The target is 8-oxo-dGTP diphosphatase from the Parcubacteria group.

Target sequence: MKIIYCADIIAHWNGLPNAFVVVERLGSVKGLAFPGGKQEDGELLSATAVRELAEETGLAFAPLGVLGTYAVDGRDPRGHYISTTFIGNASGTIRNEAGKTCTVILSKDLIIARKDEFVFDHFKMFTDYLARGGFHGSHQEGPQAAGLV

Starting nanobody, numbered sequentially along its chain: QVQLQESGGGLVQPGGSLRLSCAASGFTLSNYIMGWFRQAPGKEREFVAASNQSRGSTNYADSVKGRFTISTDNAKNTVYLQMNSLNSGDTAVYYCAAFDLNRRGNPGYPDPTYWGQGTQVTVSS

Co-folded model of the target and the binder:
């Protein structure tokens, strides 16, 4: 059994507490997902997160913490994937990969309303993020709570 | 111009039923995810139910599954929330929401969301 390590990213768009970077996957596992991808040889997982966000969305990622590790059997239909999920901020100009992904900025409420469109265990990641109190624990939903930049 | 108007709230006994309506204008329901949210005093607004016609799906908060049913009438451009077996935990202002699927805005902005003014539901013995 081959284990594949990946990084996934829950990022606030430009530091706004109610704006999350989400991708619509057009490839092998279609649906909504948080950005992410496989670790490359010799790469730290934090570097994977920065690289994958930039490749999929054109955005620069400033990681501020780790939500956790997701290794539940069957979480990815393609194989045995273990994800480390990073939390942080994304900034810059959105640039989609033609024919592969489409970046959308979703509010908390819209993510919840569209929960069954999310693939993998990414909606569970999001509910875990919310249960932890979001960004910086007690800094949940407003500019003041998130330390607005 | 998108407008949402809720109606059908009121006072009801525990175990009772209410049907909320949300009349929409300025858009075609099939291009939107329609939802119901609620806010009790001193609490954050919480998700209740959503309908996504383009996928043929509905979603519910765990606390209301089996008791509440969201539905739509495209001819009347109206969304409903049938609420059965009400209890005191359901007391809140209920809001209709519409989430635009067209992505007409700049990709660098949050998705457009439209809210009604709310209708009060009070469950008391």
């Amino acid at each position: 059994m081959k284990i594949i390590y990946c990084a996934d990213i829950i990022a606030h768009w430009n530091g706004l507490p109610n704006a999350f970077v989400v991708v619509e996957r057009l490839g092998s596992v279609k649906g909504l997902a948080f950005p992410g991808g496989k670790q490359e040889d010799g790469e730290l997982l934090s570097a994977t997160a920065v690289r994958e966000l930039a490749e999929e969305t054109g955005l620069a990622f400033a990681p501020l913490g780790v939500l956790g590790t997701y290794a539940v059997d069957g979480r990815d239909p393609r194989g045995h994937y273990i994800s480390t999920t990073f939390i942080g901020n994304a900034s810059g100009t959105i640039r989609n990969e033609a024919g592969k992904t489409c970046t959308v900025i979703l509010s908390k409420d819209l993510i919840i309303a569209r929960k069954d469109e999310f693939v993998f265990d990414h909606f569970k990641m999001f509910t875990d993020y919310l249960a932890r109190g979001g960004f910086h624990g007690s800094h949940q939903e407003g500019p003041q709570a998130a330390g607005l930049v | 111009q998108v407008q949402l108007q809720e109606s059908g709230g009121g006072l009801v006994q525990p175990g009772g039923s209410l049907r909320l309506s949300c009349a929409a204008s300025g858009f075609t329901l099939s291009n939107y995810i329609m939802g119901w949210f609620r806010q009790a005093p001193g609490k954050e607004r919480e998700f209740v139910a959503a309908s996504n016609q383009s996928r043929g799906s509905t979603n519910y908060a765990d606390s209301v599954k089996g008791r509440f049913t969201i539905s739509t009438d495209n001819a009347k451009n109206t969304v409903y929330l049938q609420m059965n077996s009400l209890n005191s935990g359901d007391t809140a202002v209920y809001y209709c929401a519409a989430f635009d699927l067209n992505r007409r805005g700049n990709p660098g902005y949050p998705d457009p969301t439209y809210w009604g003014q709310g209708t009060q539901v009070t469950v008391s013995s």

Every structure here is predicted, and every binding outcome is computed from the modelled interface rather than measured.

## T113E

What happens when Thr113, in the binder's CDR3 loop, becomes glutamate? Predicted affinity rises sharply, and T113E becomes the baseline. The starting design has no reliable placement on the target, whereas the mutant docks with Glu113 hydrogen-bonded to Ser107 in a target loop. The longer side chain may supply an anchor that outweighs repulsion from the target's nearby Asp109.

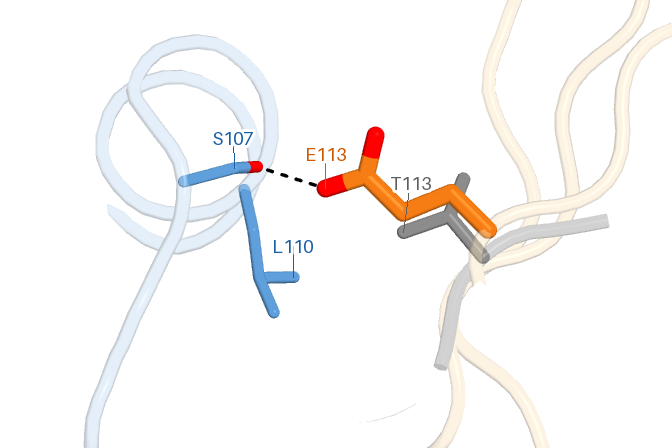
T113E is shown with the old side chain in gray, the new one in orange, and target Ser107 and Leu110 in blue. These views use one predicted model apiece and draw its polar contacts as dashes; the description keeps to bonds found in a majority of the models.

## N59S

How does serine compare with asparagine at CDR2 position 59? N59S ranks worse and is set aside. Asn59 lies against the target's helical Lys115 and Asp116, hydrogen-bonding to Asp116 and the backbone of Ala113. The shorter serine only grazes Ala113 and Asp116, and a new contact between binder Phe47 and target Lys115 apparently fails to compensate.

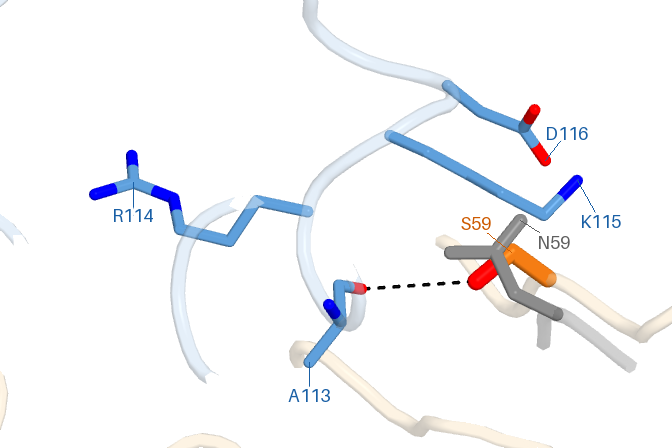
N59S appears beside target Ala113, Arg114, Lys115 and Asp116.

## R55G/R104L

What if two arginines change together, to glycine in CDR2 and leucine in CDR3? R55G/R104L comes out far behind in the prediction. In the baseline, Arg55 rests against target Glu117 and Arg104 forms a salt bridge with target Glu24, but the mutant cannot be placed with confidence. Losing positive charges opposite these acids is a plausible cause, though neither substitution can be singled out.

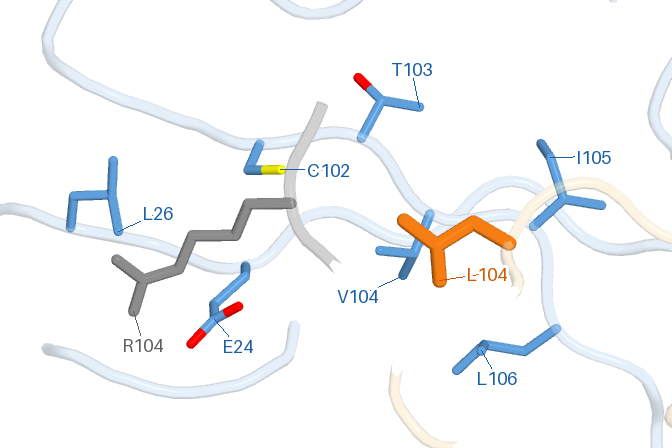
R104L is overlaid on the baseline pose near target Glu24, Leu26 and Cys102 through Leu106.

## D111S

Does it matter whether CDR3 position 111 holds aspartate or serine? D111S is predicted to be advantageous and joins T113E in the baseline. Asp111 has no consistent partner, while the backbone of Ser111 hydrogen-bonds to that of Ile105 in a target strand. A small, neutral side chain may let the two backbones approach. The gain comes even though binder Arg104 loses its salt bridge to target Glu24.

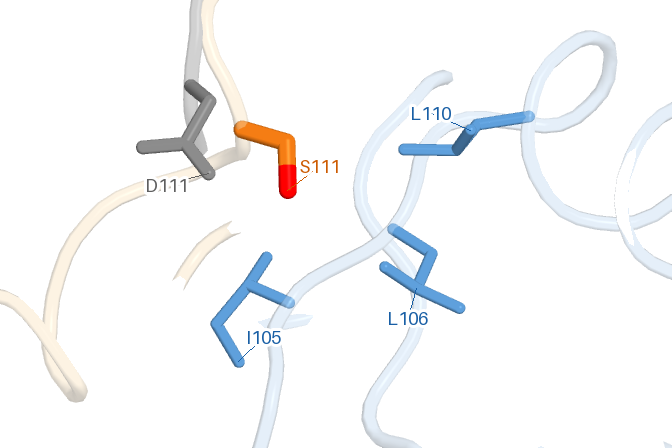
D111S is shown with target Ile105, Leu106 and Leu110.

## R55N

What does asparagine do in place of the binder's Arg55? Predicted binding is reduced, so R55N is dropped. Arginine now both touches target Glu117 and forms a salt bridge with it. Asparagine keeps no stable contact, probably because it lacks the reach and the charge. The hydrogen bond from binder Asn59 to target Asp116 also disappears.

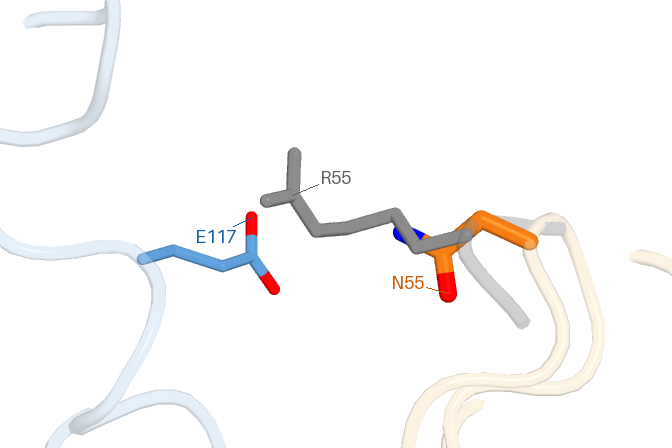
R55N is shown with target Glu117.

## N102R/P107G

How does CDR3 respond to arginine at 102 and glycine at 107? Predicted affinity falls steeply with N102R/P107G. Asn102 has no regular partner, and Pro107 only brushes target Ile94, Asn96, Thr103 and Ile105, yet the mutant has no dependable docking position. Such light contacts do not explain the result. Glycine might loosen the loop, but the added arginine could also be responsible.

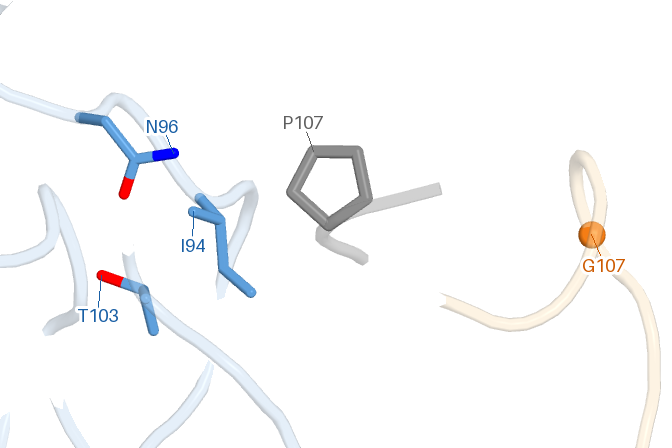
P107G is overlaid on the baseline pose near target Ile94, Asn96 and Thr103.

## E113I

What follows when the binder's Glu113 becomes hydrophobic isoleucine? E113I ranks far worse, and glutamate stays. The substitution removes a negative charge near target Asp109, but also the group that hydrogen-bonds to Ser107, and the placement becomes uncertain. Both threonine and isoleucine are uncharged and branch close to the backbone, which suggests that this position needs glutamate's longer polar reach.

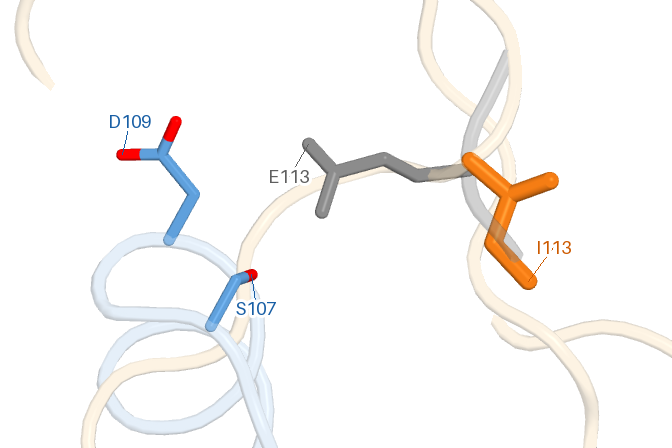
E113I is overlaid on the baseline pose beside target Ser107 and Asp109.

## F99L

How does one hydrophobic residue compare with another when CDR3's Phe99 becomes leucine? F99L is predicted to be severely damaging. Phenylalanine lies against both Asp109 and Leu110 of the target helix, whereas leucine keeps only Leu110. The broad, flat ring probably covers this surface in a way that a smaller, branched side chain cannot.

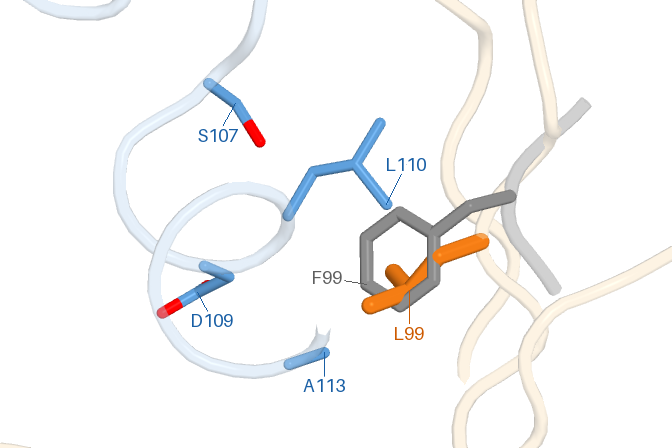
F99L appears with target Ser107, Asp109, Leu110 and Ala113.

## G108K

What is the effect of putting lysine at CDR3's Gly108? G108K comes out behind in the prediction. Glycine lightly touches target Trp13 and Ile94, while lysine finds no lasting partner. Binder Tyr109 gains contacts with target Trp13 and Ile105, but binder Pro110 leaves Trp13, and framework Lys65 approaches the target's similarly charged Lys115. The cost may lie in this rearrangement.

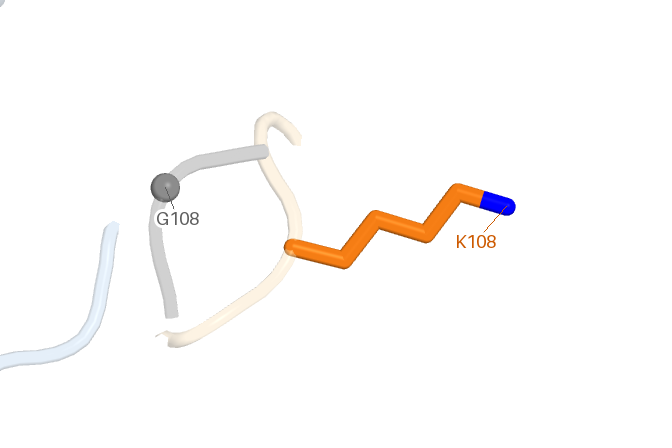
G108K is shown with the old binder overlaid on the new pose and no target residue close enough to draw.

## S57N/P110K

What comes of pairing asparagine at CDR2 position 57 with lysine at CDR3 position 110? Predicted binding is reduced for S57N/P110K. Ser57 hydrogen-bonds to target Asp116, and asparagine loses that link. Pro110 sits against target Trp13 and Ile105; lysine keeps Ile105, adds Ser107 and bonds to the backbone of Asn18, but gives up Trp13. Either loss could outweigh the new contacts.

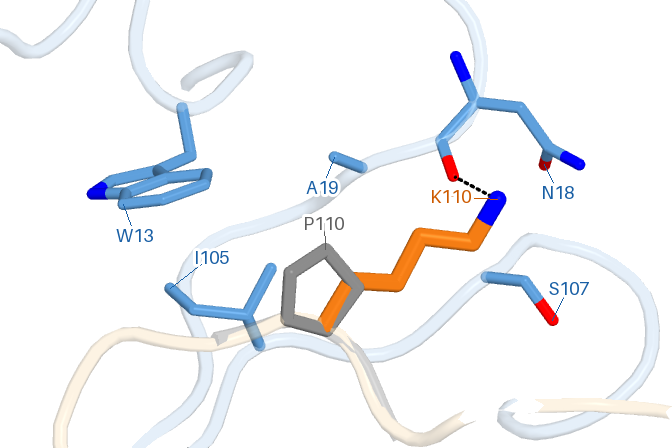
P110K is shown among target Trp13, Asn18, Ala19, Ile105 and Ser107.

## R55I/L101E

Where does a mutant with isoleucine at 55 and glutamate at CDR3 position 101 land? R55I/L101E ranks far worse than the baseline. No convincing complex emerges. Isoleucine cannot reproduce Arg55's salt bridge to target Glu117. Leu101 skims target Arg114, so glutamate might seem a natural partner there, but any attraction is apparently too little to rescue the pair.

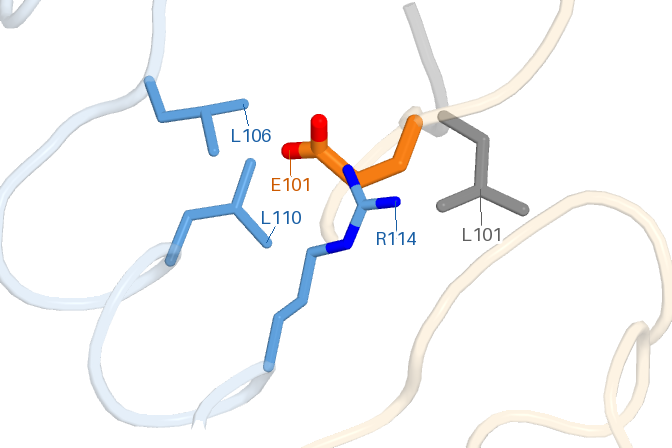
L101E is overlaid on the baseline pose near target Leu106, Leu110 and Arg114.

## I33L/N59S

What happens when N59S returns alongside leucine at CDR1 position 33? Predicted binding is improved, and I33L/N59S enters the baseline. Ile33 contacts only target Arg114, whereas Leu33 nestles against Leu110, Ala113 and Arg114. Ser59 keeps a hydrogen bond to target Asp116, and binder Lys65 moves near target Lys115. Since N59S alone ranks worse, leucine's fit along the helix is the likelier source of the gain. However, I33L is not tested alone, and the baseline has also acquired D111S in between.

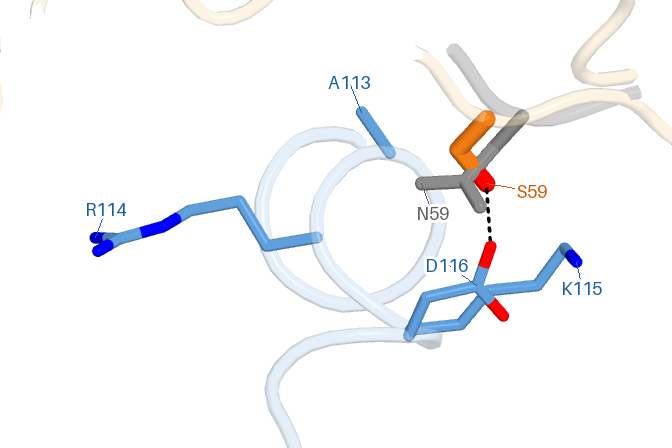
The N59S half of the pair appears with target Ala113, Arg114, Lys115 and Asp116.

## N52P

How does CDR2 take a proline in place of Asn52? Predicted affinity falls a long way with N52P. Asparagine hydrogen-bonds to target Glu117, while proline makes no persistent contact. The binder shifts, separating its Lys65 from target Lys115 but also breaking the salt bridge between its Arg55 and Glu117. Proline's constrained backbone may thus disturb more than its own position.

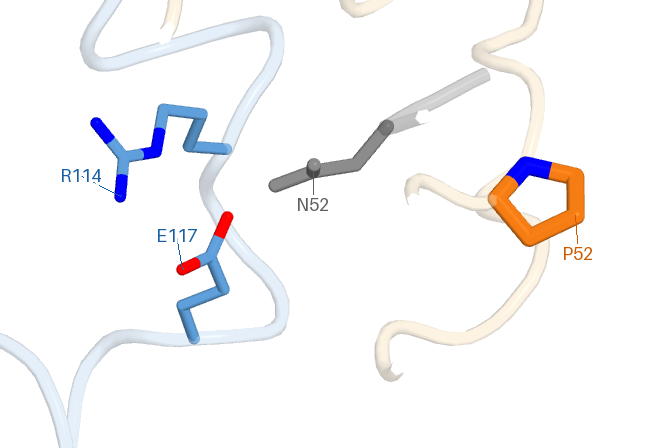
N52P is shown with target Arg114 and Glu117.

## P107L

What about replacing a proline, with leucine at CDR3 position 107? Predicted binding is essentially unchanged, and P107L is not carried forward. Proline's faint contacts with target Ile94, Thr103 and Ile105 vanish, as does the backbone hydrogen bond between binder Ser111 and target Ile105. Neither seems essential in this baseline, so that bond may not be the whole explanation for D111S.

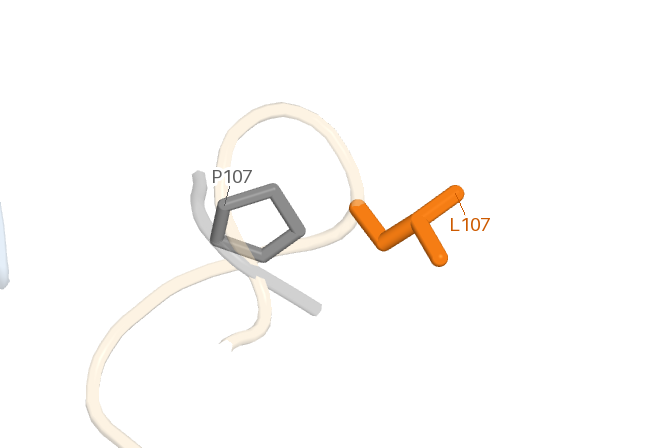
P107L is shown with the old binder overlaid on the new pose and no target residue near enough to draw.

## L101D/R103W

What do aspartate at 101 and tryptophan at 103 do together in CDR3? L101D/R103W is predicted to be highly damaging. In this baseline Leu101 leans on target Leu110, while Arg103 has no steady partner. The mutant finds no reliable position. Putting a charge against a hydrophobic residue could explain both this result and the one involving L101E, although each comes with a second substitution.

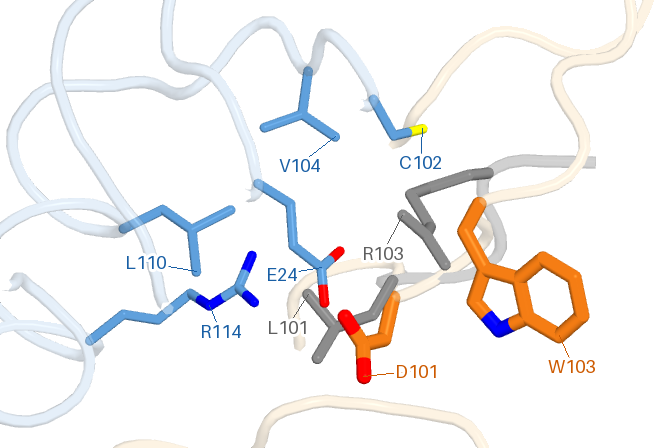
L101D/R103W is overlaid on the baseline pose with target Glu24, Cys102, Val104, Leu110 and Arg114.

## R55E

What does reversing the charge at binder position 55 do? R55E comes out far behind in the prediction. Arginine's salt bridge to target Glu117 is no longer possible, and the docking becomes uncertain. Glutamate would set one acid opposite another, so repulsion probably adds to the loss.

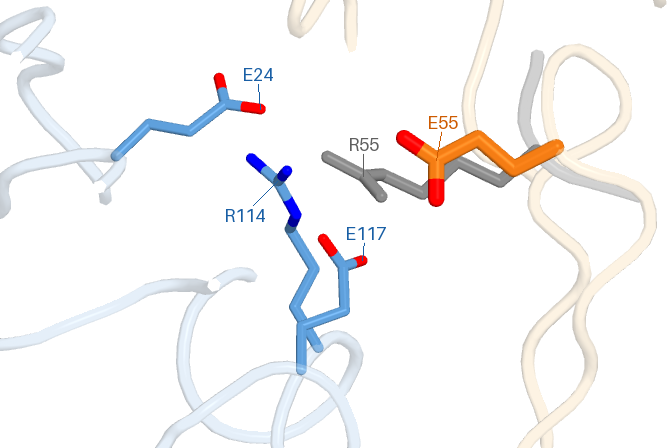
R55E is overlaid on the baseline pose near target Glu24, Arg114 and Glu117.

## R55S

And how does small, neutral serine fare at the same position? R55S ranks worse, leaving arginine in place. Serine loses both the close contact and the salt bridge with target Glu117 and gains no stable replacement. As with asparagine, the penalty is milder than for glutamate, consistent with losing an attraction without adding a repulsion.

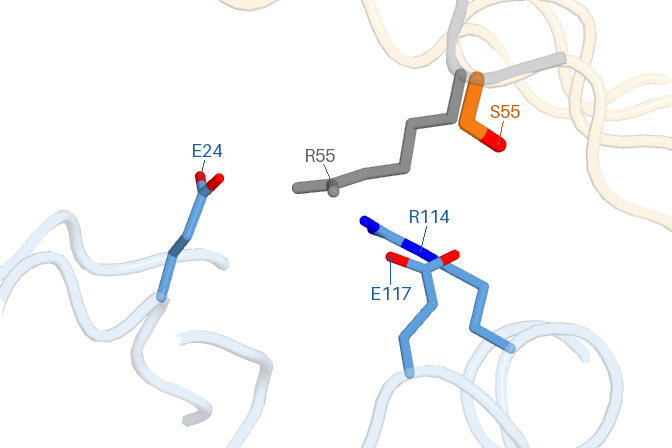
R55S appears with target Glu24, Arg114 and Glu117.

## What the predictions favor

The best design carries I33L/N59S/D111S/T113E, ranks far better than the start and has a confidently predicted interface.

Final sequence: QVQLQESGGGLVQPGGSLRLSCAASGFTLSNYLMGWFRQAPGKEREFVAASNQSRGSTSYADSVKGRFTISTDNAKNTVYLQMNSLNSGDTAVYYCAAFDLNRRGNPGYPSPEYWGQGTQVTVSS

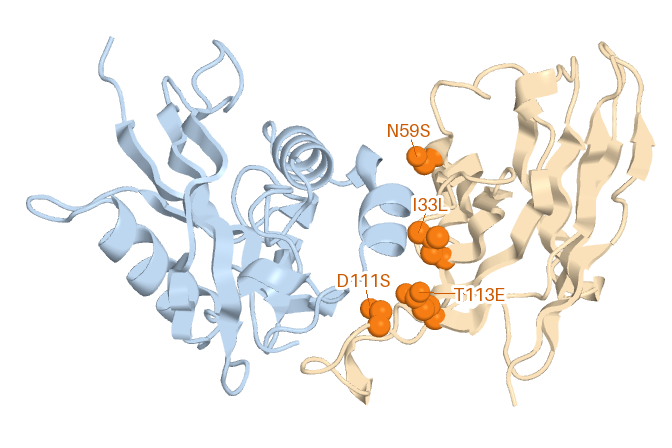
The final complex shows the target in pale blue and the binder in pale orange, with the side chains changed from the start as orange spheres.

The predictions favor a binder that covers the target's helical surface from Asp109 to Glu117. Its nonpolar core is an aromatic Phe99 and, on less direct evidence, leucines at 33 and 101, all meeting target Leu110. Framework residues, never varied here, extend the interface: Phe37, Trp115 and a salt-bridging Arg45 surround target Asp109, while Phe47 lies against target Ile112, Ala113 and Lys115.

Polar anchors flank this core. The models prefer a long, positive Arg55 and a hydrogen-bonding Asn52 facing target Glu117, a small polar residue at 59 facing target Asp116, and Glu113 reaching target Ser107. Beside the target's strands, they favor serine over aspartate at 111 and retain Pro110 against target Trp13 and Ile105.

The predictions argue against neutralizing or reversing the charge at binder position 55, and against proline at 52, leucine at 99, lysine at 108, threonine or isoleucine at 113, and probably an acid at 101.